A nanobody against a DUF2513 domain: what each change does at the interface

The most distinctive residue of this site is a glutamate on a β-strand of the target, an acid with greasy neighbors nearby. The target is a DUF2513 domain-containing protein from Bacillota, and the binder is a nanobody, a single antibody domain that reaches its target mainly through three variable loops, the CDRs.

Target sequence: MGQLHIKGRILQLINENKALWDYEVADKILVEYNLTSDYWKKTVRVTLTDLYSSGLIESLEEKLDDGKHFEQDKILFKFAMTGFGLSRMRDTALL

Starting nanobody: DVQLVESGGGVVQPGGSLRLSCVASGYTVSYLVMGWYRQAPGKEREKVAHIDINGITFYADSAKGRFTISRDESKNTVYLQMNSLRPEDTAAYYCRAIDLSEFLMYWGQGTLVTVSS

Predicted complex (target, then binder):
């Protein structure tokens, strides 16, 4: 997996698992891309909000972080693909 | 910080309509994911609808076809138009805002809706 496809890989992970929490996506990406810094953890989190704002993924659940994932009392999102997002994945050969 | 003030609740007969308003201050509503939740006595709070920063709306099954969420950026206000009201719609209705840049969630204090014959 190259860095040029991290946004695409995020979409694949969500699709493959039906739904994932944002911290689960971050954990999988950091392991898969051999990344270790908080910079990349935050980068994945921001990328997810960009995908959400673009309508490619939707939030099924929200909860407050108890301090175990990103930061206490920040919102956590459980994401799933939208129909629009799946259509975009097909159009860009991510499926 | 974002502050949310709901209004428009009241008592209405079955089949009636109400429009709830949520006035936001401290941030522009078009940069927030705005939503309406409700909580009936003895039940868990549940999502009714939300509108994201792109204006894309989502509705719970119980609200589809009867309720419409909208926003008016000039008044920094989000609305929930509730039509064909039923007794089971009786609840406290809460406005919720999500600030995606700070990952913060804000709640209003709620407005009561009672649907009774």
């Amino acid at each position: 997996m190259g860095q040029l496809h991290i946004k695409g890989r995020i979409l694949q992970l969500i699709n493959e698992n039906k739904a994932l929490w944002d911290y689960e996506v971050a954990d999988k990406i950091l392991v898969e891309y051999n990344l270790t810094s908080d910079y990349w953890k935050k980068t994945v989190r921001v990328t997810l909000t960009d995908l959400y704002s673009s309508g490619l993924i939707e939030s099924l659940e929200e909860k407050l972080d108890d301090g175990k994932h990103f930061e206490q009392d920040k919102i956590l999102f459980k994401f799933a693909m939208t129909g629009f997002g799946l259509s975009r994945m097909r159009d860009t050969a991510l499926l | 910080d974002v502050q949310l003030v709901e209004s428009g609740g009241g008592v209405v007969q079955p089949g009636g309509s109400l429009r709830l308003s949520c006035v936001a201050s401290g941030y522009t509503v078009s940069y927030l994911v705005m939503g309406w939740y409700r909580q009936a006595p003895g039940k868990e709070r549940e999502k009714v609808a939300h509108i994201d920063i792109n204006g894309i709306t989502f509705y719970a099954d119980s609200a589809k076809g009867r309720f419409t969420i909208s926003r008016d950026e000039s008044k920094n206000t989000v609305y929930l138009q509730m039509n064909s009201l039923r007794p089971e719609d009786t609840a406290a209705y809460y406005c919720r805002a999500i600030d995606l840049s700070e990952f913060l969630m804000y709640w209003g204090q709620g407005t009561l809706v009672t649907v009774s014959s």

Residues are numbered sequentially along each chain, not by an antibody scheme. The structures are computed, and each verdict on binding reflects how a structure prediction model rates that variant's interface; nothing here is measured.

The glutamate is the target's Glu62. In the starting design, the binder's framework residues Tyr37 and Lys47 and its CDR3 residue Arg96 all engage it, by a hydrogen bond and two salt bridges. Elsewhere, CDR3 lays Ile98, Leu100, Phe103 and Met105 against the target's Tyr52, Ile75, Phe77 and their neighbors, while CDR2 meets Ser53 and Glu58.

Trial 1 makes p.Phe58Trp in CDR2, where the binder's Phe58 lies against the target's Glu58. Relative to the running best, here the starting design, p.Phe58Trp is predicted to make the binder an equivalent binder of the target, so the start stays in place. Trp58 only grazes the target's Leu60, while the binder's Ile98 picks up contact with Glu62. The small loss and small gain may offset each other.

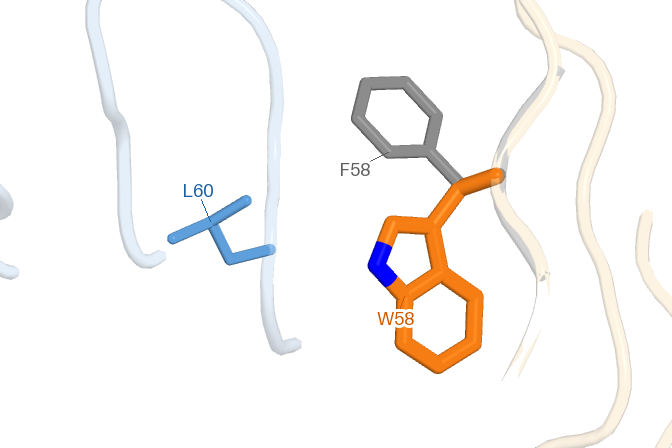
Close-up of p.Phe58Trp, with the old side chain in gray, the new one in orange and the target's Leu60 in blue. Here and below, any dashes link polar atoms that lie close in one sampled model; the text goes by what most predictions agree on, which may be fewer bonds.

Trial 2 combines p.Phe58Trp with two CDR3 changes, p.Arg96His and p.Leu104Ile. Arg96 forms a salt bridge with the target's Glu62, and Leu104 rests on its Lys74. If the binder is given all three, it will likely bind the target far worse, and the running best is unchanged. The model finds no placement it trusts, so no new contacts can be read. Since p.Phe58Trp alone is predicted to be neutral, suspicion falls on the other two; histidine, less reliably charged than arginine, may answer Glu62 poorly, but the trial does not separate them.

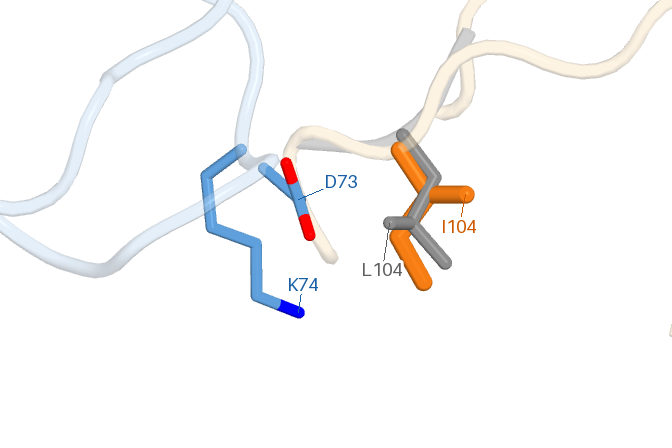
Close-up of p.Leu104Ile, with the target's Asp73 and Lys74.

Trial 3 makes p.Ile98Tyr in CDR3. Ile98 sits against the target's Ile75 and Phe77. The p.Ile98Tyr variant, set against the running best, is predicted to be a much weaker binder of the target, and it is not carried forward. The complex is not placed with confidence, so the new contacts are unknown. Tyrosine is larger and more polar than isoleucine, and probably suits this greasy spot less well.

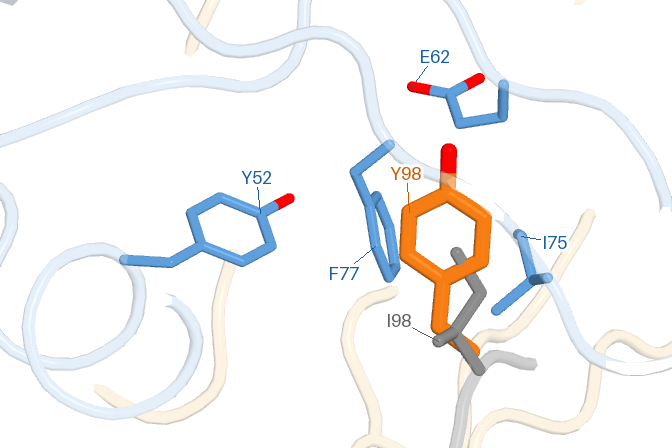
Close-up of p.Ile98Tyr, with the target's Tyr52, Glu62, Ile75 and Phe77.

Trial 4 makes p.Phe103Val, also in CDR3. Phe103 covers the target's Arg45, Thr49 and Lys74, and its backbone pairs with that of Ile75. As a result of p.Phe103Val, affinity toward the target is predicted to be lost, by a large margin, and the running best stays. Again the model commits to no pose. Valine has no ring and much less surface, which likely leaves those target residues poorly covered.

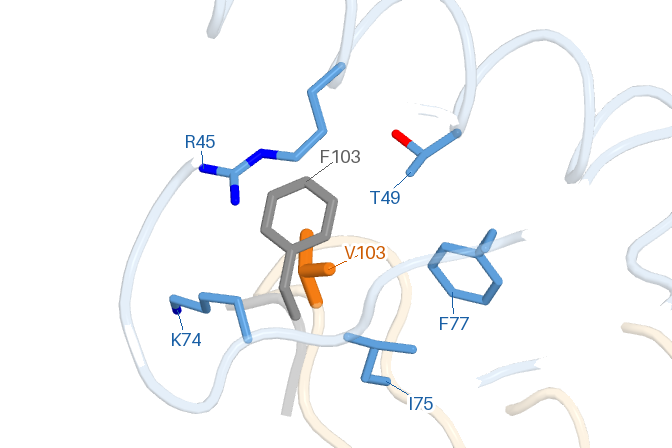
Close-up of p.Phe103Val, with the target's Arg45, Thr49, Lys74, Ile75 and Phe77.

Trial 5 pairs p.Phe103Val with p.Leu100Gln. In the running best, Leu100 lies on the target's Tyr52 and Phe77, and Phe103 makes the contacts just described. The interface with the target after the two changes is plausibly far less stable, by the model's estimate, and the pair is dropped. No reliable pose emerges. As p.Phe103Val alone is predicted to do similar harm, the share owed to the polar Gln100 cannot be told.

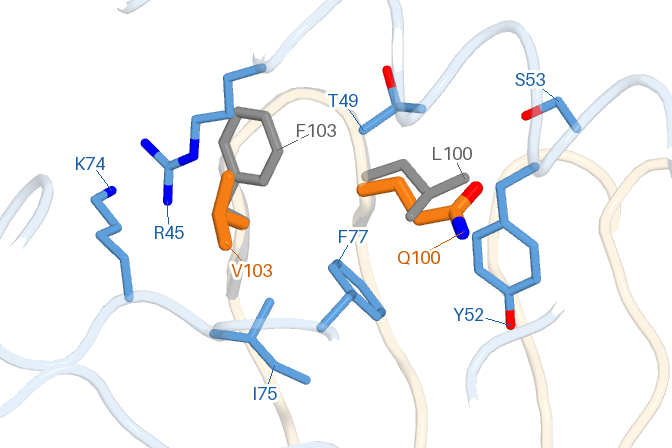
Close-up of p.Phe103Val and p.Leu100Gln, with the target's Arg45, Thr49, Tyr52, Ser53, Lys74, Ile75 and Phe77.

Trial 6 makes p.Ile53Thr in CDR2, where the binder's Ile53 rests on the target's Ser53. Here p.Ile53Thr keeps predicted binding steady, and the running best does not change. Thr53 touches Ser53 only lightly. The side chain at this position probably contributes little, since a smaller, more polar one costs nothing visible.

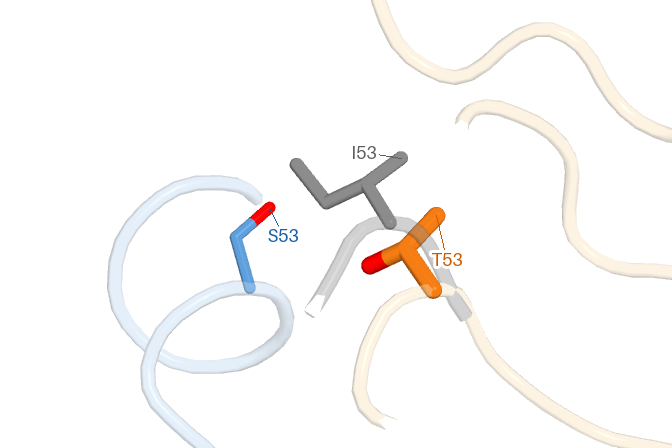
Close-up of p.Ile53Thr, with the target's Ser53.

Trial 7 makes p.Asn54Ser, next door in CDR2. The side chain of Asn54 hydrogen-bonds to the backbone of the target's Ser53. Relative to the running best, p.Asn54Ser is predicted to make the binder a better binder of the target, and it becomes the new running best. The hydrogen bond goes, and Ser54 lies lightly against the target's Tyr52, Ser53, Ser54 and Gly55. A smaller polar side chain may simply fit more easily among these residues.

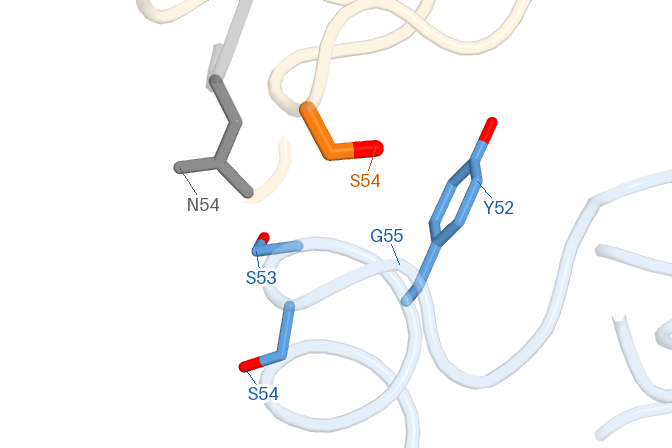
Close-up of p.Asn54Ser, with the target's Tyr52, Ser53, Ser54 and Gly55.

Trial 8 adds two arginines to that design: p.Val33Arg in CDR1 and p.Ile56Arg in CDR2. Val33 lies on the target's Tyr52, and Ile56 on its Gly55. If the binder is given both, it will likely bind the target far worse, so neither is kept. Arg33 still covers Tyr52 and adds a hydrogen bond to it, but Arg56 merely skims Ser53, Ser54 and Gly55, and the binder's Phe103 loses its contact with Ile75. Trading a compact greasy side chain for a long charged one at position 56 may be part of the cost, though the pair is not separated.

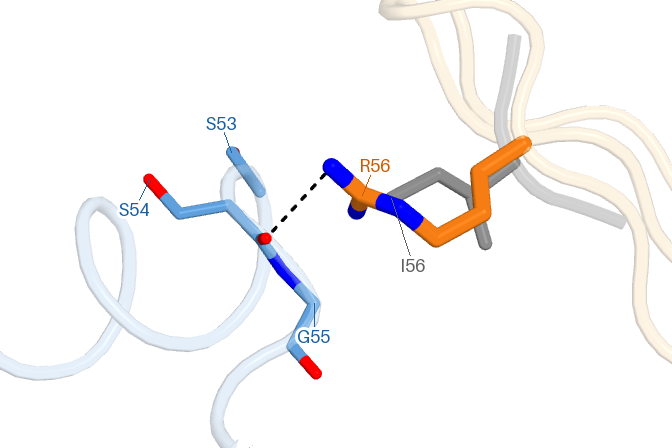
Close-up of p.Ile56Arg, with the target's Ser53, Ser54 and Gly55.

Trial 9 makes p.His50Ile and p.Asp52Arg in CDR2 and p.Met105Leu in CDR3. His50 lies at the edge of the target's Ser59 and Glu62, Asp52 rests on Tyr52, and Met105 on Ile75. The triple variant, set against the running best, is predicted to be a weaker binder of the target, and is set aside. Arg52 now hydrogen-bonds to the backbone of Tyr52 and also covers Ser53, Ile50 brushes Tyr52, and Leu105 keeps Ile75. The binder's Lys47 gains a hydrogen bond to the backbone of Ser59, while Leu104 loses Lys74. These contacts do not explain the decline.

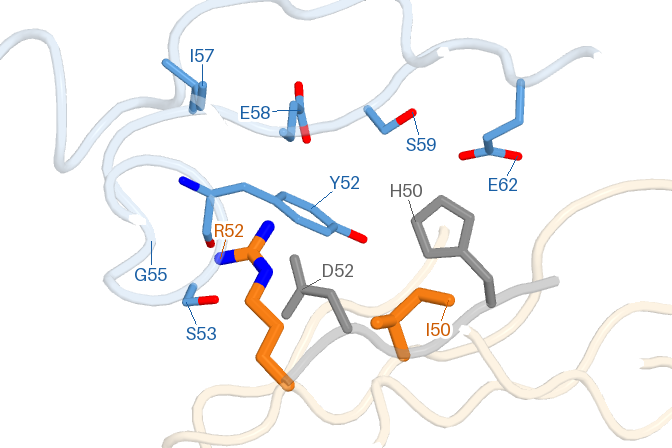
Close-up of p.Asp52Arg and p.His50Ile, with the target's Tyr52, Ser53, Gly55, Ile57, Glu58, Ser59 and Glu62.

Trial 10 makes p.Ile56Val alone. Ile56 lies on the target's Gly55. As a result of p.Ile56Val, affinity toward the target is predicted to be lost, and isoleucine stays. Val56 holds no steady contact with the target. It is one carbon shorter, which is probably enough to fall short here.

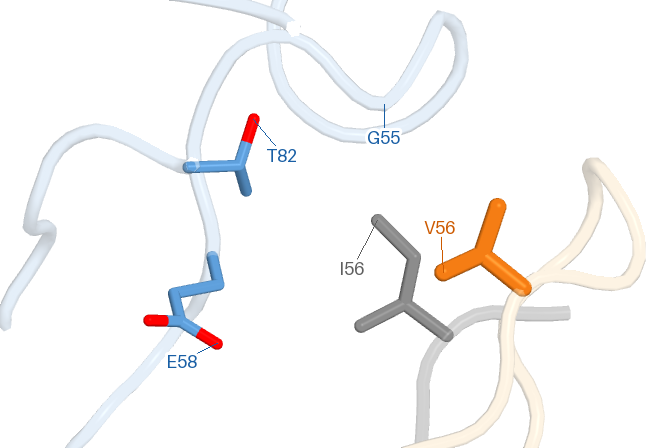
Close-up of p.Ile56Val, with the target's Gly55, Glu58 and Thr82.

Trial 11 makes p.Asp52Tyr. The binder's Asp52 rests on the target's Tyr52. The interface with the target after p.Asp52Tyr is plausibly less stable, according to the model, and the change is not adopted. The new tyrosine covers Tyr52 and Gly55, and the binder shifts, with Ile53 and Ser54 gaining hydrogen bonds to Ser53 and Ser54 of the target. In exchange, Lys47 loses its salt bridge with Glu62, and Ile98 and Phe103 lose Ile75. The lost charge pair and greasy contacts likely outweigh the gains.

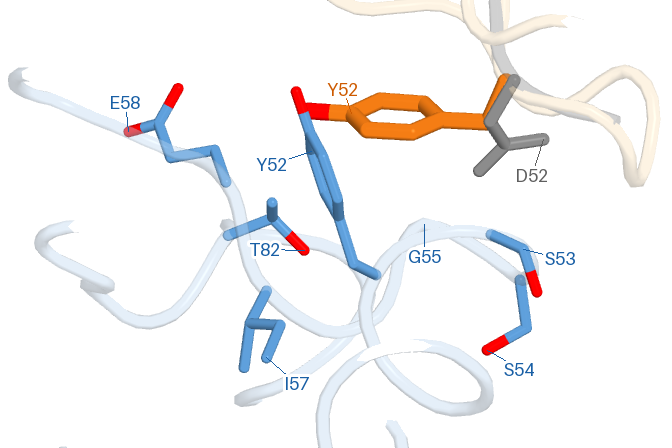
Close-up of p.Asp52Tyr, with the target's Tyr52, Ser53, Ser54, Gly55, Ile57, Glu58 and Thr82.

Trial 12 returns to CDR3 with p.Ile98Val. Ile98 lies on the target's Ile75 and Phe77. Here p.Ile98Val lowers predicted binding by a large margin, and Ile98 is retained. Val98 only grazes the same two residues. Leu100 gains Thr49, but Val33 and Asp52 both lose Tyr52, and Lys47 loses its salt bridge with Glu62. The shorter side chain probably fills this greasy spot too thinly.

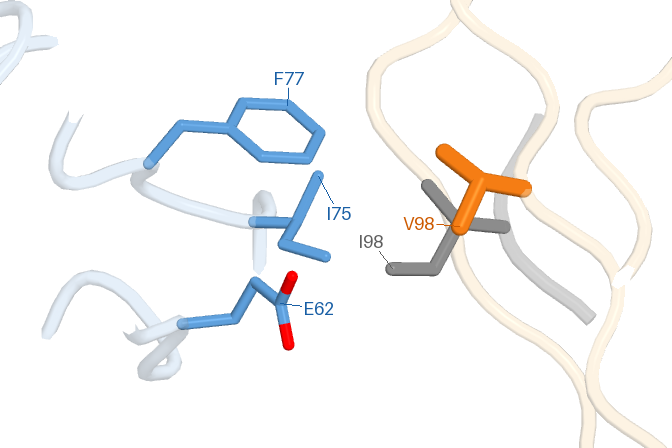
Close-up of p.Ile98Val, with the target's Glu62, Ile75 and Phe77.

Trial 13 makes p.Arg96Lys, p.Phe103Gly and p.Leu104Pro, all in CDR3. Arg96 pairs with the target's Glu62, Phe103 covers Arg45, Thr49, Lys74 and Ile75, and Leu104 lies on Lys74. Relative to the running best, the three together are predicted to make the binder a far poorer binder of the target, and none is kept. The model offers no dependable pose. Glycine has no side chain to replace the phenylalanine's coverage, a likely contributor, but the changes are not isolated.

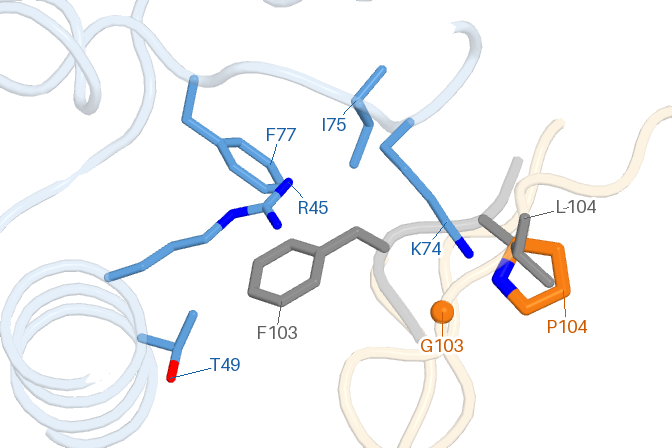
Close-up of p.Phe103Gly and p.Leu104Pro, with the target's Arg45, Thr49, Lys74, Ile75 and Phe77.

Trial 14 makes p.Tyr31Arg in CDR1, p.Asp52Phe in CDR2 and p.Phe103Tyr in CDR3. Tyr31 has no steady contact, Asp52 rests on the target's Tyr52, and Phe103 keeps the contacts above. If the binder is given all three, it will likely bind the target better, and this becomes the running best. The binder shifts. Phe52 covers Tyr52, Gly55 and Glu58, Tyr103 holds most of the old phenylalanine's contacts, and Arg31 still touches nothing steadily. Lys47 exchanges Glu62 for a salt bridge with Glu58 and a hydrogen bond to the backbone of Ser59; Ile53 gains a backbone pairing with Ser53. Ile98 loses Ile75 and Leu104 loses Lys74. That Lys47 keeps an acidic partner may help, but no single change can take the credit.

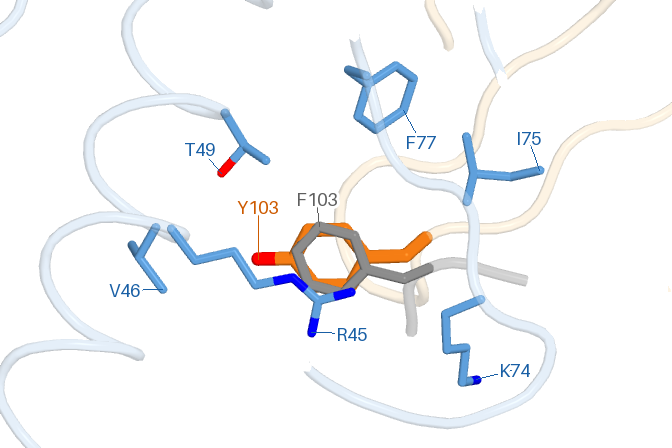
Close-up of p.Phe103Tyr, with the target's Arg45, Val46, Thr49, Lys74, Ile75 and Phe77.

Trial 15 makes p.Phe52Tyr and p.Tyr103Phe. Phe52 covers the target's Tyr52, Gly55 and Glu58; Tyr103 covers Arg45, Thr49 and Lys74 and pairs with the backbone of Ile75. The double variant, set against the running best, is predicted to be a much weaker binder of the target, and is not kept. Tyr52 of the binder gives up Glu58 for Ser53, while Phe103 makes the same contacts as Tyr103. So modest a difference does not account for so large a predicted drop.

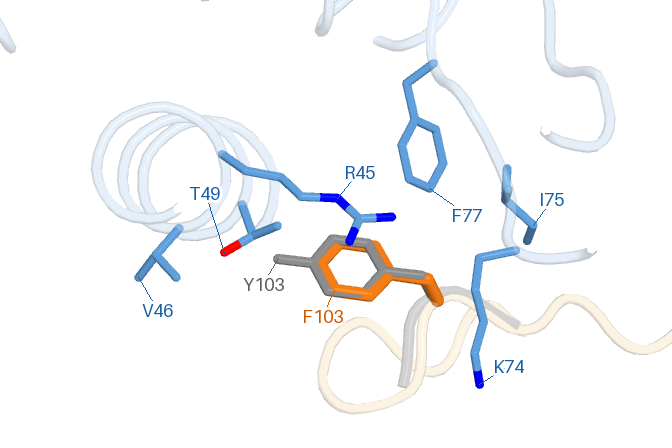
Close-up of p.Tyr103Phe, with the target's Arg45, Val46, Thr49, Lys74, Ile75 and Phe77.

Trial 16 makes p.Phe58Leu in CDR2 and p.Met105Leu in CDR3. In the shifted pose, the binder's Phe58 has no steady contact, and Met105 lies on the target's Ile75. As a result of the two changes, affinity toward the target is predicted to be gained, and the pair is carried forward. Leu58 now lies on Glu58 and Thr82, and Leu105 on Glu62 as well as Ile75. The added contact probably helps, though the two leucines are not tested apart.

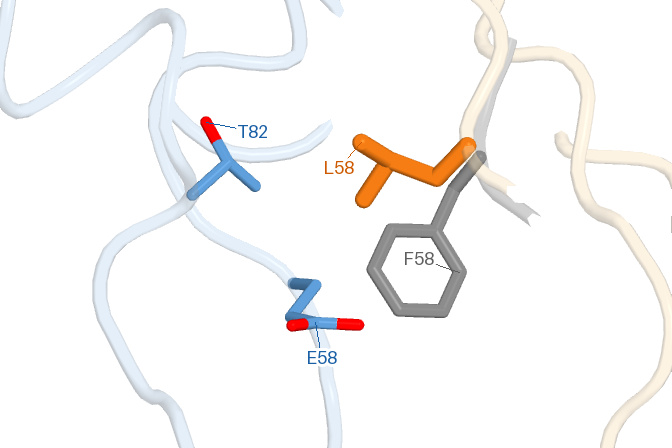
Close-up of p.Phe58Leu, with the target's Glu58 and Thr82.

That last variant is the overall best, predicted to bind far better than the start. It carries p.Tyr31Arg, p.Asp52Phe, p.Asn54Ser, p.Phe58Leu, p.Phe103Tyr and p.Met105Leu.

Final nanobody: DVQLVESGGGVVQPGGSLRLSCVASGYTVSRLVMGWYRQAPGKEREKVAHIFISGITLYADSAKGRFTISRDESKNTVYLQMNSLRPEDTAAYYCRAIDLSEYLLYWGQGTLVTVSS

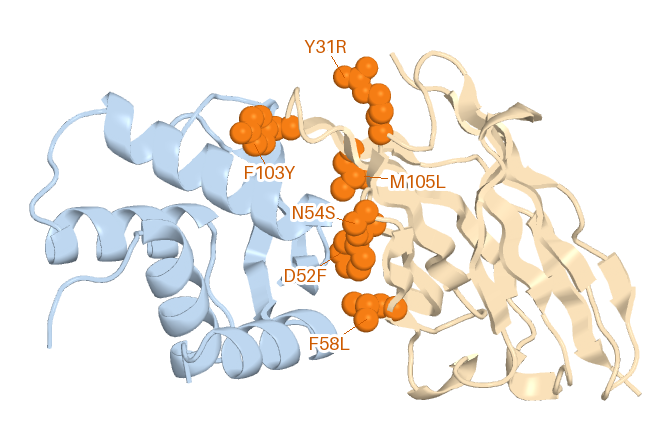
The whole final complex, with the target in pale blue, the binder in pale orange and the side chains that differ from the start as orange spheres.

What the predictions favor is a greasy CDR3 flanked by well-placed charges. Position 98 wants isoleucine: both the larger tyrosine and the shorter valine are predicted to cost a great deal. Position 103 wants an aromatic ring over Arg45, Thr49 and Lys74. Valine alone is predicted to fail there, while the choice between phenylalanine and tyrosine is never isolated. Leu100 lies on Tyr52 and Phe77 and is best left greasy, though its one replacement came alongside a harmful change.

Arg96 offers a positive charge to Glu62, and Lys47 can pair with Glu62 or Glu58. Changes to Arg96 appear only in losing combinations, so keeping it is prudent rather than proven.

In CDR2, position 56 favors isoleucine over valine, and position 54 favors a small serine over asparagine. Position 53 tolerates threonine. At position 52, phenylalanine belongs to a winning set, whereas tyrosine loses alone and again in a pair, so an aromatic ring is not enough by itself. Leucine at 58 looks promising, but it is tested only with leucine at 105, which also appears in a losing set. The things to avoid are trimming or enlarging Ile98, removing the ring at 103, and, more tentatively, putting arginine at positions 33 and 56 together.